# Antibody Fv designs against a Caudoviricetes coil containing protein

Target, a coil containing protein from unclassified Caudoviricetes (possibly one domain of it): MKDYLAMMLDGASMIMTGNGKYHILYKGVKHELDVFDASRIRKHPSIKKSRSNVWVQRKPRFRSGAQRYF

Starting Fv (chains H: and L:, each numbered sequentially; target residues carry no prefix): VH: EVQLVESGGDLVKPGGSLKLSCAASGFTFSNYGMSWVRQTPDKRLEWVATISDDGSKTYYPDTVKGRFTISRDNAKNTLYLQMSSLKSEDTAMYYCTRYMGQGNIGLGALFYWGQGTSVTVSS VL: NIMMTQSPSSLAVSAGEKVTMNCKSSQSLYDSEQKENLLAWYQQKPGQSPKLLIYWASRRISGVPDRFTGSGSGTDFTLTISSVQTEDLAVYYCHQDYNGGATTFGGGTKLEIK

A model of the two together, with the target as the first chain:
């Protein structure tokens, strides 16, 4: 996977348009993803579905004790 | 363009106090955890303090706990480090850093680093 | 507290040679929720701030050349430069943030080009 995941972690969203294509808008540039890249983003544990056609970073939490959880 | 600009480094005497600032721009500051990391003269990198995105949680190593206070003003996009009871071993370049990933505290990496501000503690 | 041990502390190679440097953690850095090893590599060129090269053990940040490869898992990690360039002169640091509040860095590996 290219650096699309880093874009998502840096605050971008992935959006599916009405024709089933996936895009990320990052720092003013529109990136179209192929189906493999989009699938890898959707399935990554750090990513969640925000709306029916929008995926965003899942915010982390502290782990048990002094550790990080979402 | 993400920018982190530190300021406030100075020459101070042992026992003295100093407040560092870090001005952030180019991202939504309130969505990210932040840290201060220092680089000592021997080039070692040492974590100094971490603060959550909303400022509700802070973390310090034992070496600075009780002497340093990290804080943030999300309305001003500014991170702070209040240092007191300074010792010669606190001499370092102090970097403002932003975690990778949004949330309380990031996902295991420091994505952006400022240019640093120099603190010297000497008699 | 998770200790990070880097080796070697320094090395010198000719341009075009392969370089390997190692980082060991005192406990596993694998995060089962993220399914990632929470280890990063930073490059610091002379007179510059550290720059993130690799996150989650093996993922290159955009703009990092393909000659840089991060690998390993658990407690043993490697940064490899397949064909060293003169601009790769730097100190390289590994870093863990497994617990999200108490992070530690390795002592660094200084790379010199003959």
């Amino acid at each position: 996977m290219k650096d699309y995941l880093a874009m998502m972690l840096d605050g971008a969203s992935m959006i599916m348009t009405g024709n089933g294509k996936y895009h990320i808008l990052y720092k003013g540039v529109k990136h179209e993803l192929d189906v493999f890249d989009a699938s890898r983003i959707r399935k990554h544990p750090s990513i969640k579905k925000s709306r029916s056609n929008v995926w965003v970073q899942r915010k982390p939490r502290f782990r048990s004790g002094a550790q990080r959880y979402f | 363009e993400v920018q982190l600009v530190e300021s406030g480094g100075d020459l101070v005497k042992p026992g003295g106090s100093l407040k560092l600032s870090c001005a952030a721009s180019g991202f939504t500051f309130s969505n990210y955890g932040m840290s201060w990391v220092r680089q000592t003269p021997d080039k070692r990198l040492e974590w100094v303090a971490t603060i959550s995105d909303d400022g509700s949680k802070t973390y310090y190593p034992d070496t600075v706990k009780g002497r340093f206070t990290i804080s943030r003003d999300n309305a001003k996009n500014t991170l702070y480090l209040q240092m007191s009871s300074l010792k010669s071993e606190d001499t370092a370049m102090y970097y403002c850093t932003r975690y990778m990933g949004q949330g309380n505290i990031g996902l295991g990496a420091l994505f952006y680093w400022g240019q640093g501000t120099s603190v010297t503690v000497s008699s | 507290n998770i200790m990070m041990t880097q080796s070697p502390s320094s090395l010198a190679v000719s341009a075009g040679e392969k370089v390997t440097m190692n980082c060991k953690s005192s406990q596993s850095l694998y995060d089962s929720e993220q399914k990632e090893n929470l280890l990063a590599w930073y490059q610091q060129k002379p007179g510059q701030s550290p720059k993130l090269l690799i996150y989650w053990a093996s993922r290159r940040i955009s703009g990092v050349p393909d000659r840089f490869t991060g690998s390993g898992s658990g407690t043993d990690f490697t940064l490899t430069i397949s064909s060293v360039q003169t601009e790769d002169l730097a100190v390289y640091y590994c870093h863990q943030d497994y617990n999200g509040g108490a992070t530690t860095f390795g002592g660094g590996t200084k790379l010199e080009i003959k």

All structures were model-generated, and all effects on binding were computed from them rather than measured.

## H:Gln102Trp

H:Gln102, in CDR-H3, had no assignable contacts because the starting design could not be placed reliably. The predicted consequence of tryptophan was weakened binding. Placement stayed uncertain, leaving the loss unexplained.

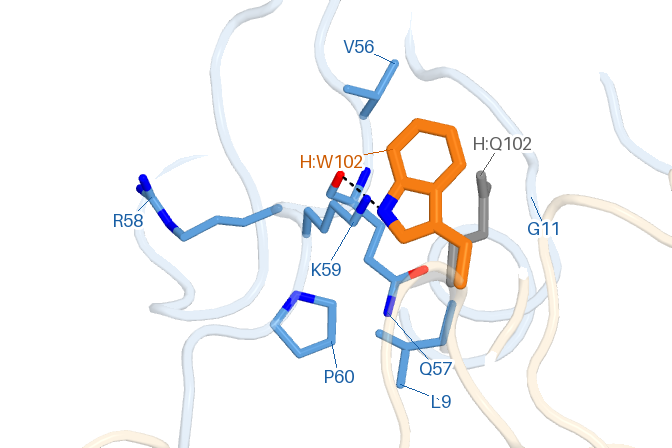
H:Gln102Trp near target Gln57 and Lys59, with the old side chain gray, the new one orange and target residues blue. In every panel, a dashed line is a polar contact in that particular model; the discussion ignores those that don't recur across predictions.

## L:Glu36Tyr

L:Glu36, in CDR-L1, likewise had no known partners. Predicted binding deteriorated with tyrosine. Trading a carboxylate for a ring produced no dependable pose to show why.

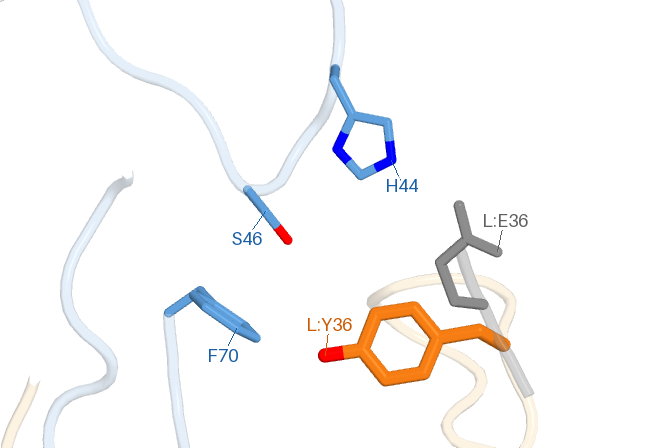
L:Glu36Tyr near target His44, Ser46 and Phe70.

## H:Asn104Gln

This change lengthened a CDR-H3 amide whose contacts were also unknown. The variant was predicted to engage the target more strongly than the starting design, and became the incumbent. A credible pose emerged, with H:Gln104 grazing Phe62. The extra reach may have helped, though so light a contact explains little.

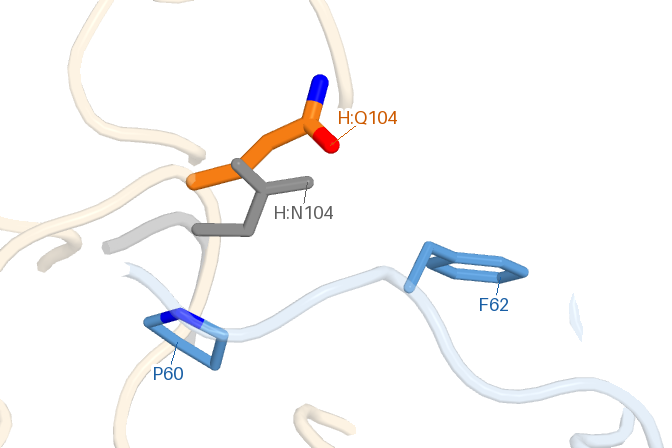
H:Asn104Gln near target Pro60 and Phe62.

## H:Gly103Asp and H:Phe111Ile

In CDR-H3, H:Gly103 brushed Lys59 and Pro60, and H:Phe111 packed against Asp10. The predicted consequence was greatly weakened binding. The pose became unreliable, perhaps because the loop needed glycine's flexibility or phenylalanine's flat face.

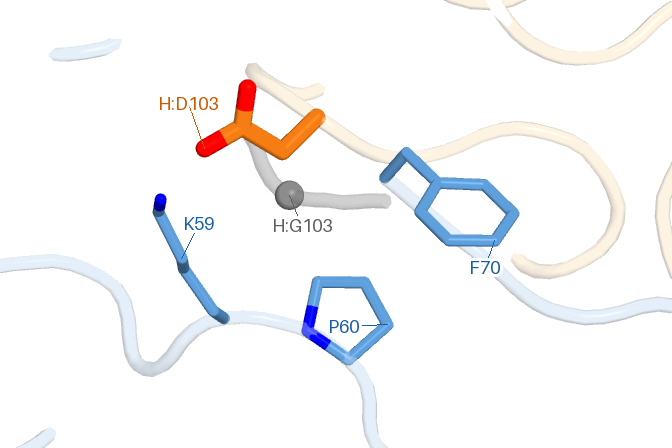
H:Gly103Asp near target Lys59, Pro60 and Phe70.

## H:Tyr112Asp and L:Tyr55Trp

H:Tyr112, in CDR-H3, lay against Asp10 and hydrogen-bonded to it and Lys27. The framework residue L:Tyr55 packed against Asp3 and Ala6, hydrogen-bonding to Asp3 and the Ala6 backbone. Predicted binding deteriorated sharply, and no firm pose remained. Both hydroxyls were gone, and the new aspartate may have repelled Asp10.

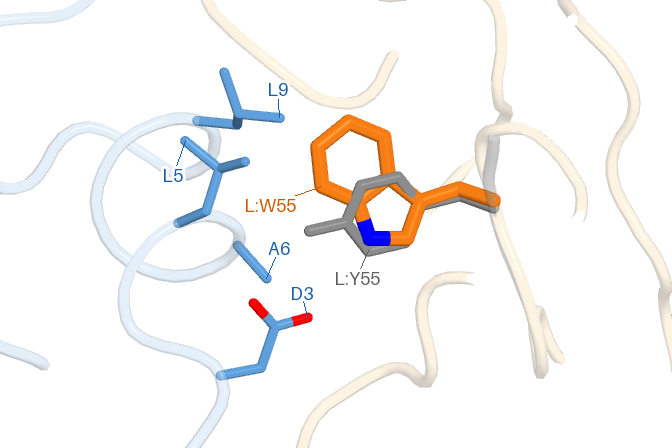
L:Tyr55Trp laid onto the earlier pose, near target Asp3, Leu5, Ala6 and Leu9.

## L:Gln34Arg and L:Trp56Tyr

L:Gln34, in CDR-L1, hydrogen-bonded to Ser46, while L:Trp56, in CDR-L2, rested on Leu5, Leu9 and His44. The variant was predicted to engage the target far less strongly than the incumbent. Its placement was uncertain. Arginine may have suited the basic surroundings poorly, or tyrosine may have covered too little of the leucine patch.

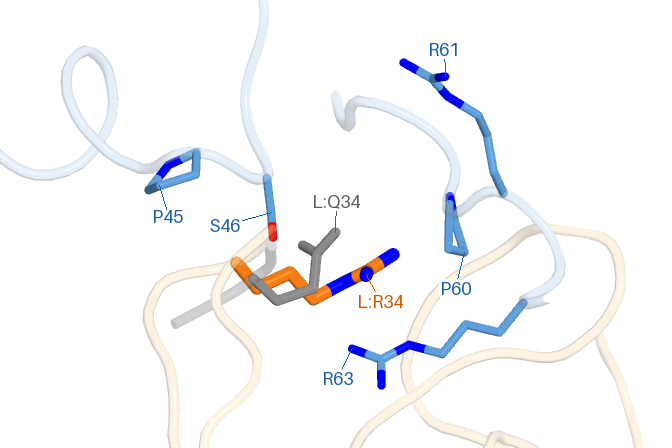
L:Gln34Arg near target Ser46, Arg61 and Arg63.

## H:Arg98Tyr and H:Gly101Ile

In CDR-H3, H:Arg98 formed a salt bridge with Asp10, and H:Gly101 made a backbone-to-backbone hydrogen bond with Leu9. The predicted consequence was much weaker binding, without a trustworthy pose. Tyrosine could not supply the positive charge, and isoleucine may have forced the backbones apart.

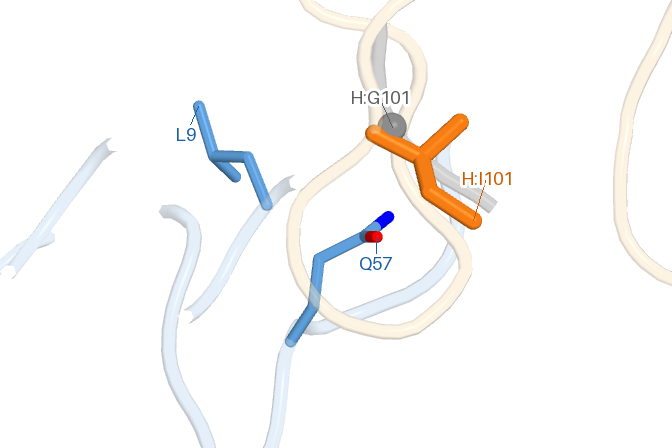
H:Gly101Ile laid onto the earlier pose, near target Leu9 and Gln57.

## H:Met100Tyr

H:Met100, in CDR-H3, packed against Leu9. Predicted binding deteriorated greatly with tyrosine, and the pose was lost. A flexible, nonpolar chain probably fitted against this helix better than a rigid, polar-tipped ring.

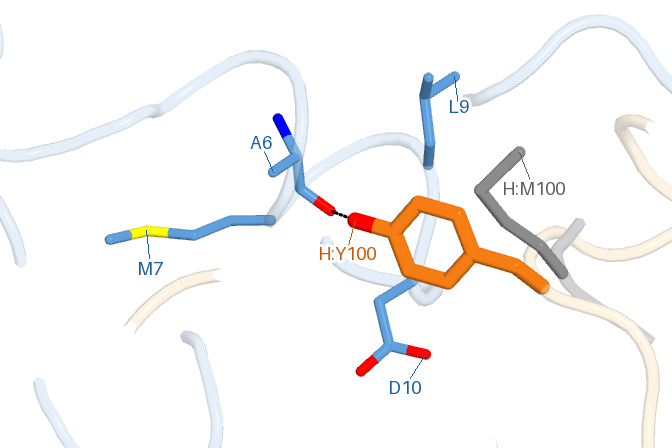
H:Met100Tyr near target Ala6, Leu9 and Asp10.

## H:Gly103Ile and H:Phe111Leu

H:Gly103 lightly touched Lys59 and Pro60, and H:Phe111 sat against Asp10. The variant was predicted to engage the target much less strongly than the incumbent, and could not be placed reliably. As with the earlier pairing, either crowding at the glycine or loss of the ring could have been responsible.

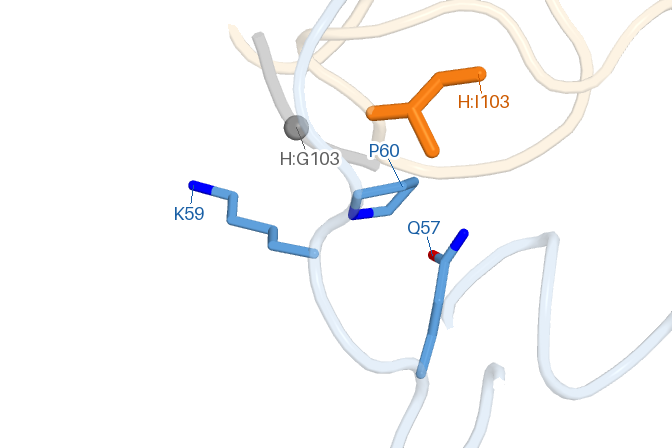
H:Gly103Ile near target Gln57, Lys59 and Pro60.

## H:Gly103Ile and H:Tyr112Pro

This variant replaced the same glycine beside Lys59 and Pro60, along with the tyrosine bonded to Asp10 and Lys27. The predicted consequence was severely weakened binding, with no settled pose. Proline could not make those bonds, and either change may have distorted CDR-H3.

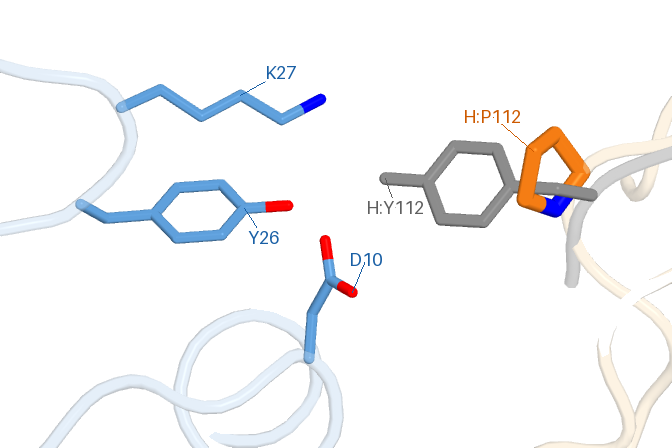
H:Tyr112Pro laid onto the earlier pose, near target Asp10, Tyr26 and Lys27.

## H:Tyr32Met and H:Phe111Leu

H:Tyr32, in CDR-H1, hydrogen-bonded to the backbone of Asp10, the residue on which H:Phe111 rested. Predicted binding deteriorated, and the pose became doubtful. Removing both aromatic rings may have left Asp10 poorly enclosed, though neither change was tested alone.

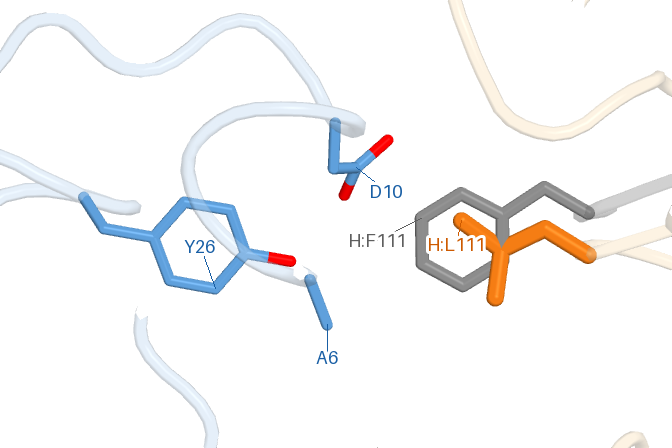
H:Phe111Leu near target Ala6, Asp10 and Tyr26.

## H:Gln102Tyr

H:Gln102 now hydrogen-bonded to Gln57 through its own backbone. The tyrosine variant was predicted to engage the target far less strongly than the incumbent, and lacked a reliable pose. Together with the tryptophan result, this suggested that bulky rings disturbed the loop here, even though the bond did not involve the side chain.

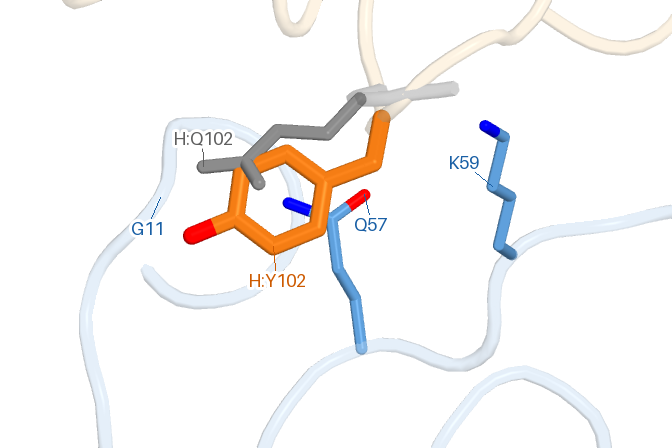
H:Gln102Tyr near target Gly11, Gln57 and Lys59.

## H:Met100Glu and H:Tyr112Phe

H:Met100 lay against Leu9, and H:Tyr112 bonded to Asp10 and Lys27. The predicted consequence was greatly weakened binding, with placement again uncertain. Glutamate probably suited neither the nonpolar Leu9 nor the acidic Asp10, while phenylalanine kept the ring but lacked the hydrogen-bonding hydroxyl.

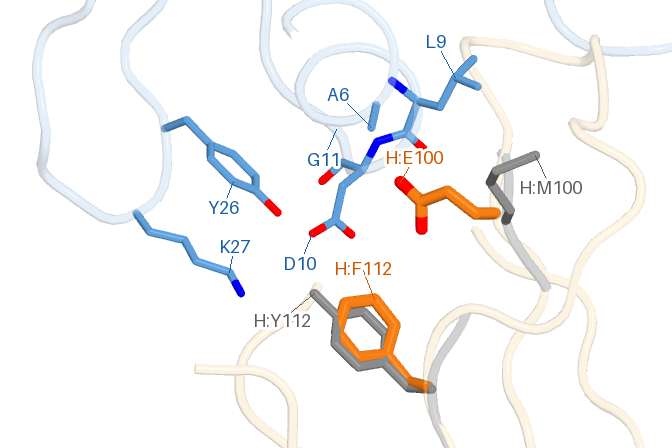
H:Tyr112Phe and H:Met100Glu laid onto the earlier pose, near target Leu9, Asp10 and Lys27.

## L:Tyr55Ala

L:Tyr55 both packed against and hydrogen-bonded to Asp3 and Ala6. Predicted binding deteriorated steeply with alanine, and no convincing pose survived. A methyl group could replace neither ring nor hydroxyl, suggesting that this framework tyrosine was an anchor.

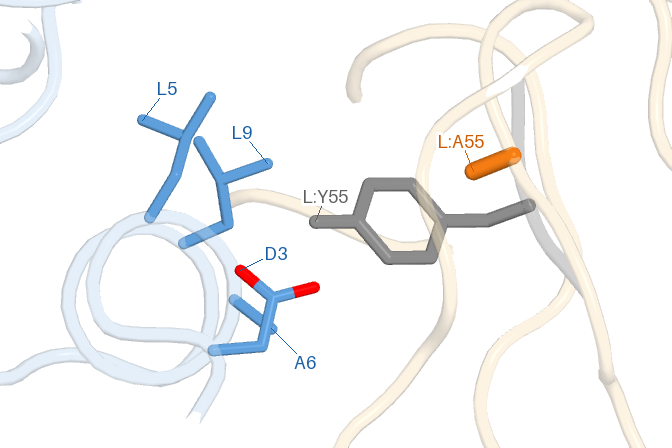
L:Tyr55Ala near target Asp3, Leu5, Ala6 and Leu9.

## H:Gln104Ile

H:Gln104 made only glancing contact with Phe62. The isoleucine variant was predicted to engage the target less strongly than the incumbent, and its pose was uncertain. Both isoleucine and the original asparagine are shorter and branch earlier than glutamine, so shape may have mattered more than hydrophobicity.

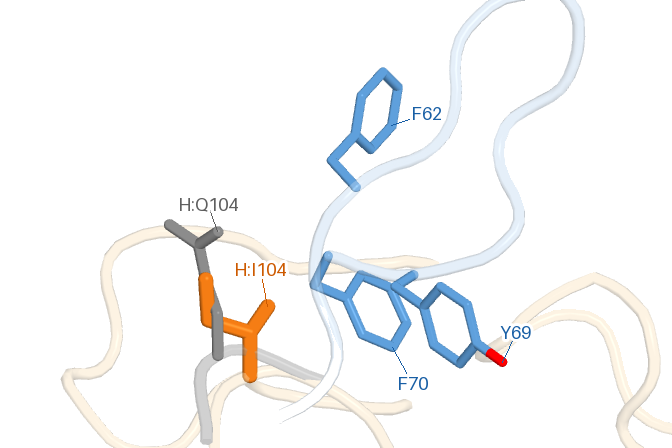
H:Gln104Ile near target Phe62, Tyr69 and Phe70.

## H:Ile105Phe

H:Ile105, in CDR-H3, packed against Phe62. The predicted consequence of phenylalanine was strengthened binding, and this variant became the incumbent. The new ring only skimmed Arg63, but L:Glu33 gained a hydrogen bond to the Arg61 backbone and L:Asp97 a salt bridge with Arg63. The benefit therefore seemed indirect, perhaps arising from a resettling of the target's basic loop.

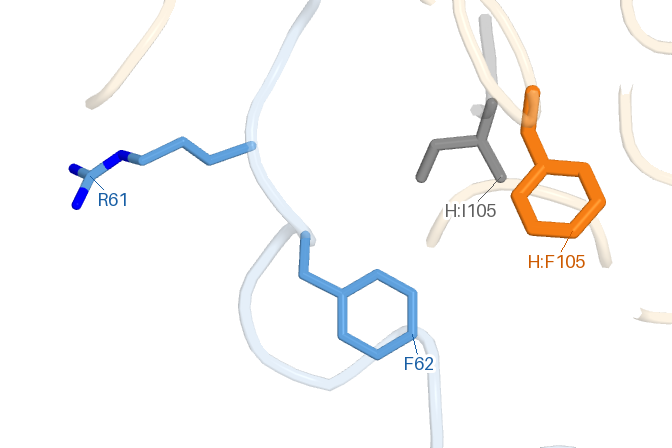
H:Ile105Phe near target Arg61 and Phe62.

## H:Tyr32Trp and L:Gln34Leu

H:Tyr32 hydrogen-bonded to the Asp10 backbone, while L:Gln34 by now only brushed His44, Pro45, Ser46 and Pro60. Predicted binding improved, and both changes were kept. H:Trp32 packed against Asp10 and Gly11, and L:Leu34 against Ser46 and Phe70.

The pose also shifted. H:Gln104 and H:Phe105 settled against Phe62 and the H:Gly106 backbone bonded to Arg68, while the L:Glu33–Arg61 and L:Asp97–Arg63 links were lost. Broader nonpolar packing plausibly outweighed the lost polar contacts, but neither change could be credited alone.

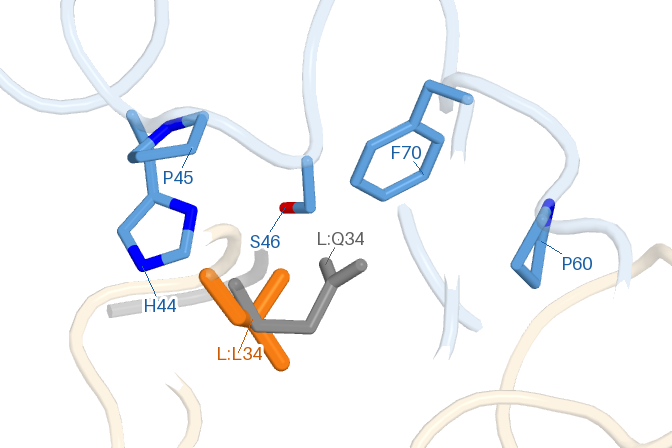
L:Gln34Leu near target Pro45, Ser46 and Phe70.

## The resulting design

The best design combined H:Tyr32Trp, H:Asn104Gln, H:Ile105Phe and L:Gln34Leu. It had a confidently modelled interface and was predicted to bind far better than the starting Fv.

Final sequence: VH: EVQLVESGGDLVKPGGSLKLSCAASGFTFSNWGMSWVRQTPDKRLEWVATISDDGSKTYYPDTVKGRFTISRDNAKNTLYLQMSSLKSEDTAMYYCTRYMGQGQFGLGALFYWGQGTSVTVSS VL: NIMMTQSPSSLAVSAGEKVTMNCKSSQSLYDSELKENLLAWYQQKPGQSPKLLIYWASRRISGVPDRFTGSGSGTDFTLTISSVQTEDLAVYYCHQDYNGGATTFGGGTKLEIK

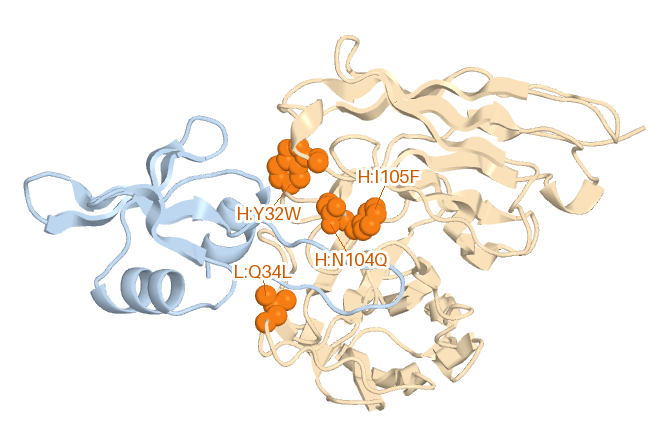
The final complex, with the target pale blue, the binder pale orange and side chains that differ from the start as orange spheres.

## What this target wants from a binder

The predictions favored a close fit around the target's Leu5–Asp10 helix. Asp10 took a positive charge from H:Arg98, a hydroxyl from H:Tyr112 and aromatic packing from H:Trp32 and H:Phe111. Leu9 took the flexible, nonpolar H:Met100 and the backbone of H:Gly101. L:Tyr55 supplied a ring and hydroxyl beside Asp3 and Ala6, and L:Trp56 a broad ring over Leu5, Leu9 and His44.

Along the target's loops, the models favored glutamine at H:104 and phenylalanine at H:105 against Phe62, with leucine at L:34 against Phe70. L:Glu36 hydrogen-bonded to His44, L:Asp97 paired with Arg68, and L:Tyr98 bonded to Gln67.

The predictions disfavored rings at H:100, H:102 and L:36, isoleucine at H:104, and truncating L:Tyr55. Replacing the glycines at H:101 and H:103, adding acids near Asp10, or removing the rings and charge around it also fared badly, although that evidence came only from paired changes.